Q: The target is a methylated-DNA-[protein]-cysteine S-methyltransferase DNA binding domain-containing protein from Bacteroidota: MIPRNPTEAQRNFFQEVHEVVRLVPAGRVTTYGAIAHYLGARHGARMVGWAMMAAHTADGYVPAHRVINRNGQLTGRLHFATPTAMQEALEAEGVRVIEDEVQEFKRLFWDPTAELE

The starting nanobody, numbered sequentially along its chain, is: QVQLQESGGGLVQPGGSLRLSCAASGFTVSDYVMSWVRQAPEKGLEWVSTILPGDMFSYYKDSVKGRFTVSRDNAKNTLYLQMNSLKPEDAAQYYCAREDFLGTGGPKPGSVLRGQGTQVTVSS

The predicted pose of the binder on its target:
């Protein structure tokens, strides 16, 4: 029987994504694309989205509710405990959400490339 | 055409087990992020479990971790959910879902692709 495990590189990349997300301040939001750009495109664009799915079951807190798509939409909300949990978490931090879209997105946007010099 | 068909639901006592199946046609299950979601009466869709392409990782909501196992059989193009130690709170219509992702973005906007569902009822 041959054991099958994710590669060390895949595990490391997910952990890097989670560490960046932990640094997003309450009341701010970032995007899958901004995280991908910060960590380098060589890991494949879709893997940030996959890492965010893992964030809901990661050891330690990851504020996954602060990561949205480039249009300000809560496309990851399905993976939260309830259908409204992502919106409720954002609203608790003063972020307004209307029809699954963050209001004032440009003002609230937190870009790790700009913020983590 | 792309289709998902869930089966294997039924009535079970608390503490019992069921194995749900999700037969897929029109696409290769192992190439996609696949999830199980559920819906109880008067509730919205609730995420249960996800398996990444190539069986890279499997993830579970906290309340089912250790009791449920998601897997797939690539030869049968079928997704499974093994549910053990079932509780009344697990009673729901269960759906398998294919999740699509956009480039460097997260999940594609709109509803996920899912089947008709299969009912799980837990009663003493």
């Amino acid at each position: 029987m041959i054991p099958r495990n994710p590669t060390e590189a895949q595990r490391n990349f997910f952990q890097e994504v989670h560490e960046v997300v932990r640094l997003v301040p309450a009341g701010r939001v970032t995007t899958y694309g901004a995280i991908a750009h910060y960590l380098g495109a060589r890991h494949g664009a879709r893997m940030v989205g996959w890492a965010m799915m893992a964030a809901h079951t990661a050891d330690g807190y990851v504020p996954a509710h602060r990561v949205i798509n480039r249009n300000g939409q809560l496309t990851g909300r399905l993976h939260f405990a309830t259908p409204t949990a992502m919106q409720e978490a954002l609203e608790a931090e003063g972020v307004r959400v209307i029809e699954d879209e963050v209001q004032e997105f440009k003002r609230l946007f937190w870009d790790p490339t700009a913020e983590l010099e | 055409q792309v289709q998902l068909q869930e089966s294997g639901g039924g009535l079970v006592q608390p503490g019992g087990s069921l194995r749900l199946s999700c037969a897929a046609s029109g696409f290769t299950v192992s190439d996609y992020v696949m999830s199980w979601v559920r819906q109880a009466p008067e509730k919205g869709l609730e995420w249960v479990s996800t398996i990444l392409p190539g069986d890279m990782f499997s993830y579970y909501k906290d309340s089912v971790k250790g009791r449920f196992t998601v897997s797939r059989d690539n030869a049968k193009n079928t997704l499974y959910l093994q549910m053990n130690s079932l509780k009344p709170e697990d009673a729901a219509q269960y759906y398998c879902a294919r999740e699509d992702f956009l480039g460097t973005g997260g999940p594609k906007p709109g509803s996920v692709l899912r089947g008709q569902g299969t009912q799980v009822t837990v009663s003493s």

A: All structures and binding outcomes here are computed predictions, not measurements.

Q: With the starting design as the template, how does M56N+E99N+G105Y fare? In CDR2, M56 lies against target Q10 and W50. In CDR3, E99 hydrogen-bonds to target H79 and G105 grazes target Y32.

A: This variant is expected to be a much weaker binder, and it has no reliable pose. Lost packing, a lost hydrogen bond or crowding by the tyrosine could each contribute, but their effects cannot be separated.

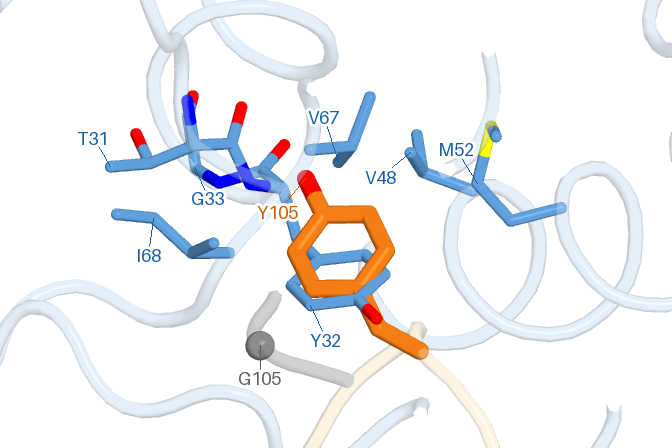
G105Y laid onto the template's pose near target Y32, G33 and V48, with the old side chain gray, the new one orange and target residues blue. In every panel, a dashed line is a polar contact in that particular model; some don't hold up in repeat predictions, and the text doesn't count them.

Q: What about T50L? This CDR2 threonine rests on target M53.

A: It is predicted to be strongly deleterious, leaving the nanobody without a convincing placement. Leucine may be too large for the space beside target M53.

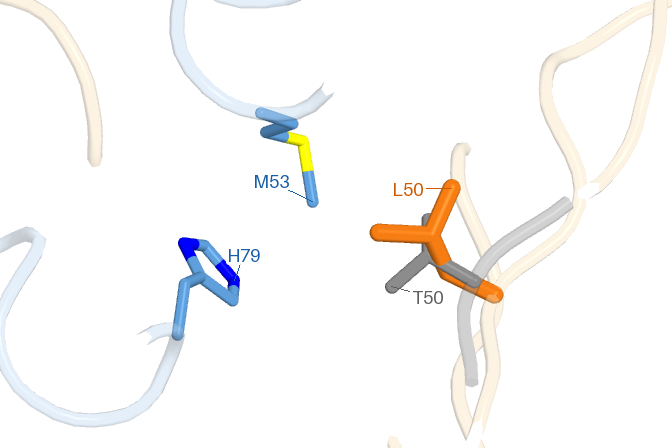
T50L beside target M53 and H79.

Q: And E99M, which replaces the glutamate bonded to target H79?

A: That is predicted to be neutral, so the template keeps E99. Methionine packs against target L78 and H79, while binder V33 loses touch with target M53. The new nonpolar contact may roughly offset what is lost.

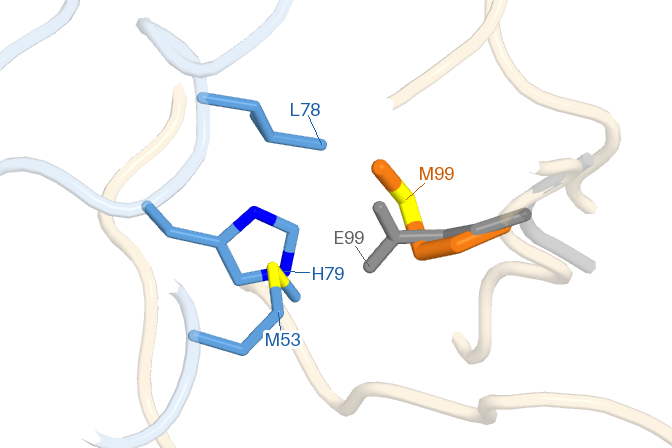
E99M with target M53, L78 and H79.

Q: In CDR2, L52 sits against target F14 and W50. What happens with L52V+E99S, which also changes the partner of target H79?

A: The pair is far inferior by the score, and no dependable pose emerges. Both side chains get shorter and may no longer reach their partners, though neither can be blamed individually.

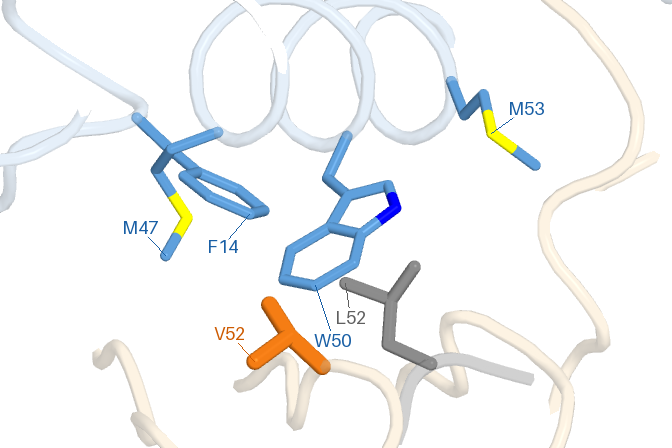
L52V near target F14, M47, W50 and M53.

Q: How about L52V+F101L+T104N? Besides L52 on target F14 and W50, it changes two CDR3 residues: F101, on target G49, W50 and M53, and T104, on target A45.

A: The combination is expected to hurt, and its binding geometry is uncertain. Leucine may cover that helix less well than a flat aromatic ring, but either of the other mutations could also be responsible.

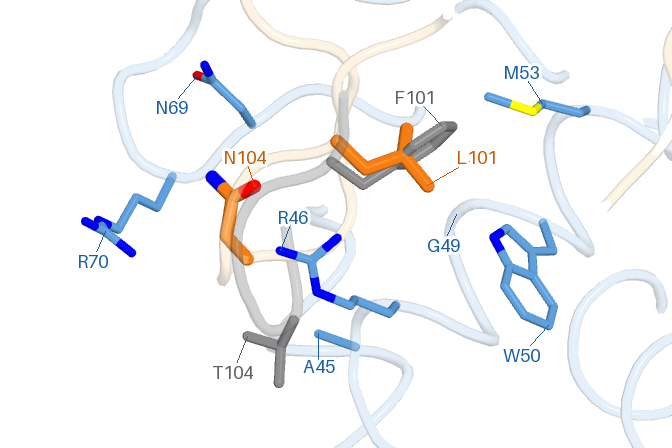
F101L and T104N with target A45, R46, G49, W50 and M53.

Q: What does G105P do at the glycine that brushes target Y32?

A: It is computed to be unfavorable. There is no trustworthy pose to interpret, but proline restricts the backbone and removes its amide hydrogen, which may not suit this part of CDR3.

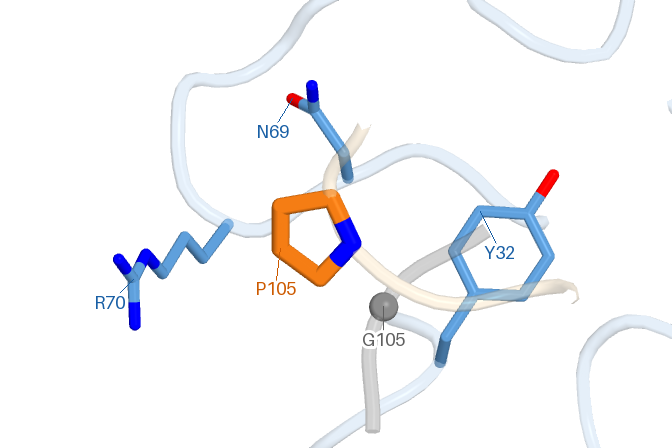
G105P laid onto the template's pose near target Y32, N69 and R70.

Q: And F57P+G105D? F57 in CDR2 contacts target P6, R11 and F14, while G105 has only that light touch on target Y32.

A: This variant is expected to be a stronger binder and becomes the template. D105 lies against target N69 and R70, forming a salt bridge with R70 and a hydrogen bond to its backbone. P57 makes no lasting contact, and binder M56 comes away from target W50. The aspartate's fit to a positively charged loop plausibly outweighs the lost packing, although neither mutation is tested alone.

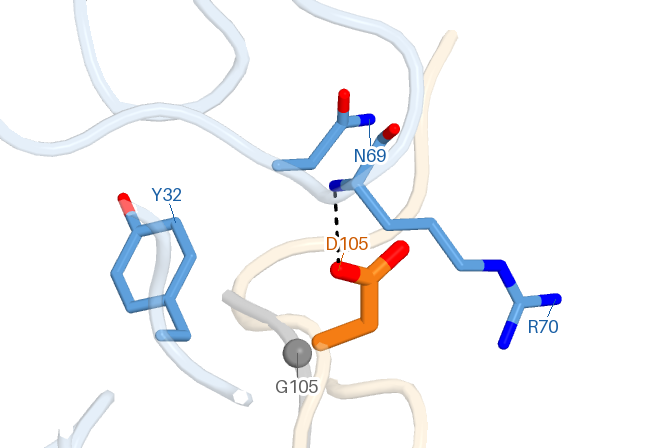
G105D with target Y32, N69 and R70.

Q: Binder P53, in CDR2, rests against target W50. How does P53W compare?

A: It is expected to hurt badly, and the complex has no well-defined arrangement. Proline's compact ring can sit snugly on an aromatic face, whereas tryptophan probably crowds the site or changes the loop's shape.

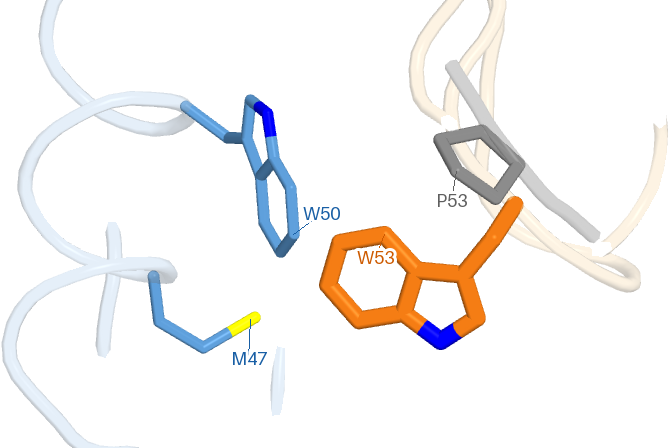
P53W beside target M47 and W50.

Q: What about L102S, at a CDR3 leucine with no consistent target contact?

A: It is far superior by the score and is carried into the template. The backbone of S102 hydrogen-bonds to that of target R46. Binder F101 gains packing on R46, and binder G103 gains a backbone bond with target A45, while binder T104 gives up its bond to target G33 and its packing on A45. Since the new bonds involve the main chain, a small polar residue probably lets the loop settle better against the helix.

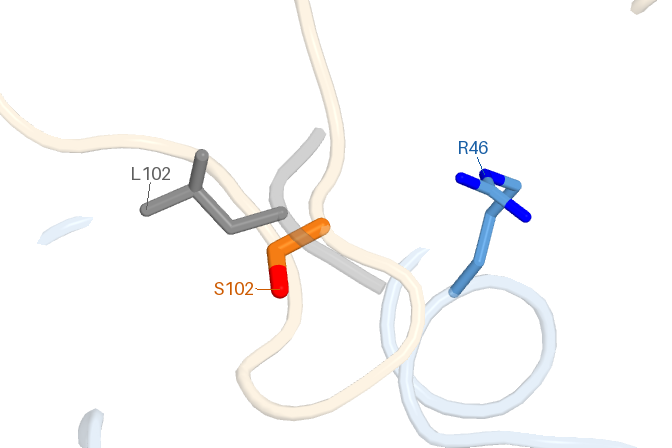
L102S next to target R46.

Q: How does M56F+G103D+T104D do? M56 now contacts target Q10 and F14, G103 has its backbone bond to target A45, and T104 skims target G33, A45 and R70.

A: Together they are predicted to be beneficial, and all three enter the template. F56 keeps the same partners, and D104 stays peripheral. D103 retains the backbone bond and adds a salt bridge with target R46. That charge pair is an appealing explanation, but no variant isolates it.

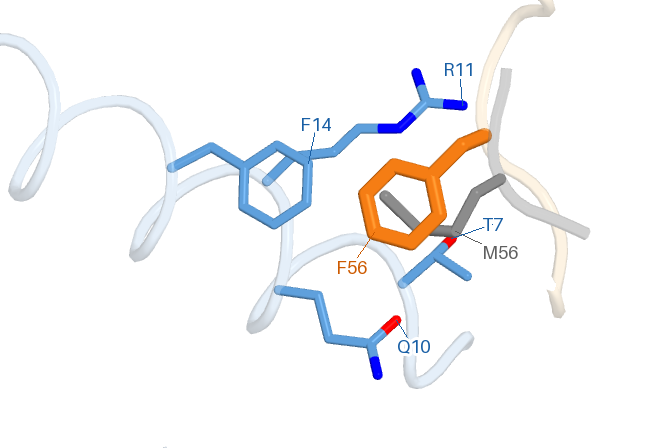
M56F among target T7, Q10, R11 and F14.

Q: What follows from D103H+D104P+D105G? D103 and D105 pair with target R46 and R70, respectively, and D104 only grazes the surface.

A: The set is computed to be highly unfavorable. The pose shifts and both salt bridges disappear. H103 makes a backbone hydrogen bond to target N69, P104 lightly touches that loop, and G105 has no stable partner. Binder L52 gains packing on target M53, but binder V33, S102 and P107 lose contacts with target M53, R46 and T75, respectively. Removing the negative charges while altering backbone flexibility probably unseats CDR3.

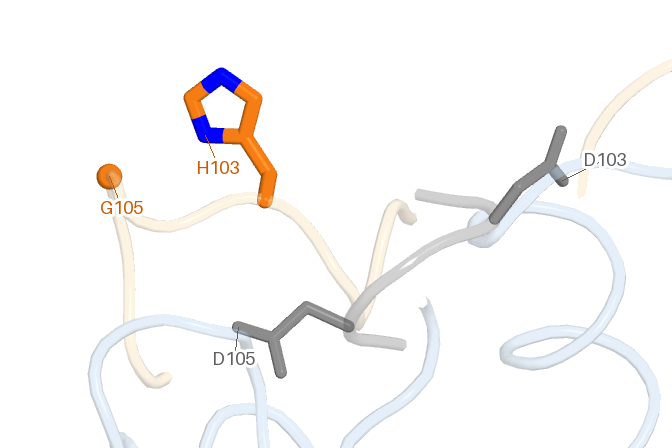
D105G and D103H, with the template laid onto the new pose and no target residue near enough to draw.

Q: Further along CDR3, P107 nestles against target Y32 and T75. What about P107T?

A: A much weaker binder is expected. Threonine only brushes target N69, binder D105 loses its salt bridge with target R70, and binder V33 leaves target M53. This suggests that the proline both supplies packing and holds the loop in position.

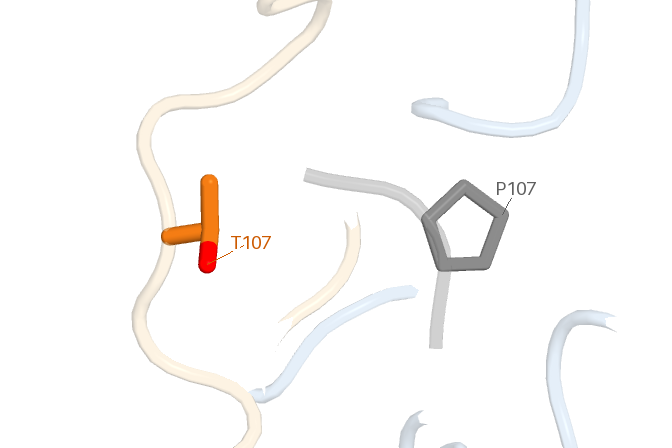
P107T, with the template laid onto the new pose and no target residue within drawing range.

Q: And L52W+D55T+G106V? All three now make only glancing contacts: L52 with target M53, D55 with target N5, and G106 with target Y32, A45 and R46.

A: By the score, this variant is far inferior, and it cannot be placed reliably. Tryptophan or valine may not fit, since a light contact need not mean spare room, but the cause is unresolved.

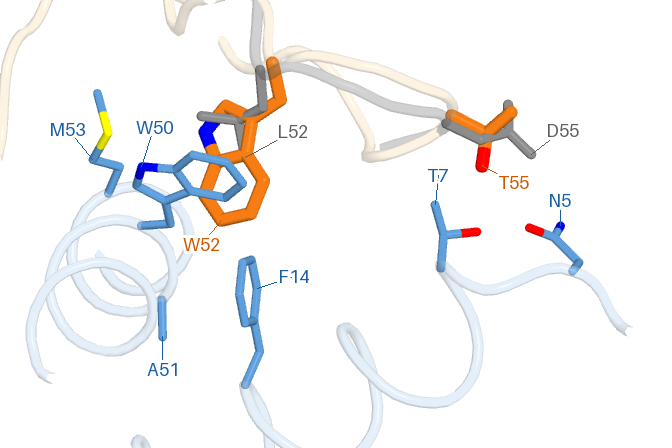
D55T and L52W laid onto the template's pose near target N5, F14, W50 and M53.

Q: What does F56W do, where phenylalanine meets target Q10 and F14?

A: It is expected to make little difference, so F56 stays. Tryptophan keeps both partners and also reaches target M47 and W50, while binder E99 gains packing on target H79. The contacts do not explain why the broader coverage brings no gain.

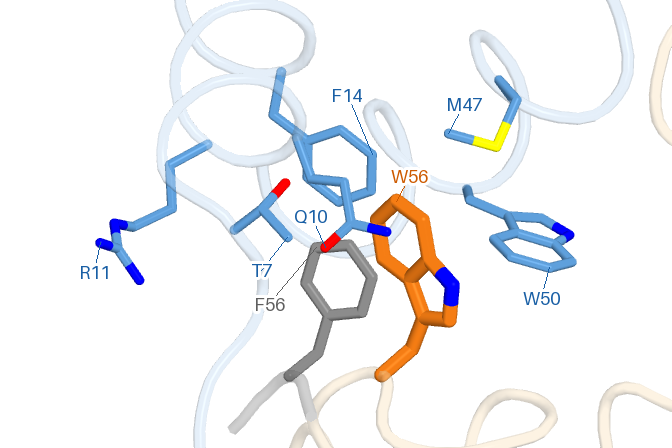
F56W with target Q10, F14, M47 and W50.

Q: How about D55G, at the CDR2 aspartate that just reaches target N5?

A: The mutation is predicted to be deleterious. Glycine forms a backbone hydrogen bond with target R4, but binder S102 loses its bond to target R46. A looser CDR2 may shift the nanobody at the expense of CDR3.

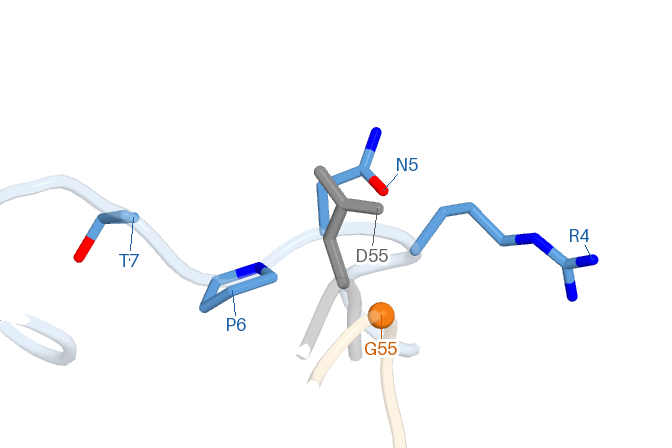
D55G near target R4, N5, P6 and T7.

Q: Which design ranks highest overall?

A: The template carrying M56F+F57P+L102S+G103D+T104D+G105D, which has a confidently modelled interface and is far superior to the start by the score: QVQLQESGGGLVQPGGSLRLSCAASGFTVSDYVMSWVRQAPEKGLEWVSTILPGDFPSYYKDSVKGRFTVSRDNAKNTLYLQMNSLKPEDAAQYYCAREDFSDDDGPKPGSVLRGQGTQVTVSS

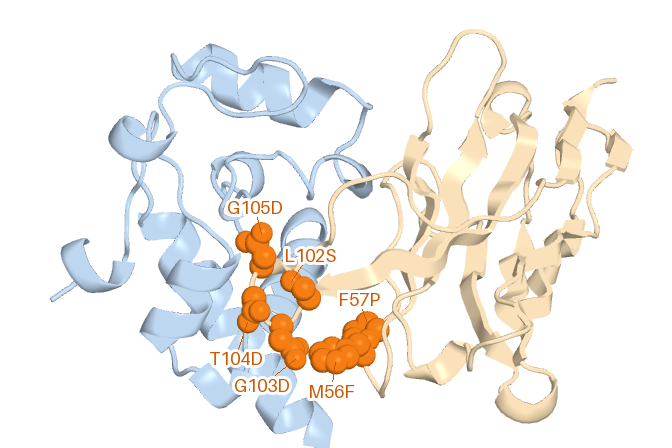
The final complex, with the target pale blue, the binder pale orange and side chains that differ from the start as orange spheres.

Q: What does this target want from a binder?

A: The predictions favor an acidic CDR3, with D103 and D105 facing target R46 and R70. They also favor a small residue such as serine at 102, whose backbone bonds to the helix, and proline at 107 against target Y32 and T75.

Packing carries much of the rest. Binder V33, T50, P53 and F101 cover the patch around target W50 and M53, while F56 meets target Q10 and F14, and Y59 meets target A54 and T57. Framework V37 and W47 lie on target L78. Position 56 accepts phenylalanine or tryptophan, and position 99 accepts glutamate or methionine beside target H79.

The predictions argue against added bulk at binder positions 50 and 53, glycine at 55, proline at 105 and threonine at 107. They also disfavor the combinations that replace L52, shorten E99 or strip the aspartates from 103 to 105, though the role of each mutation within them is uncertain.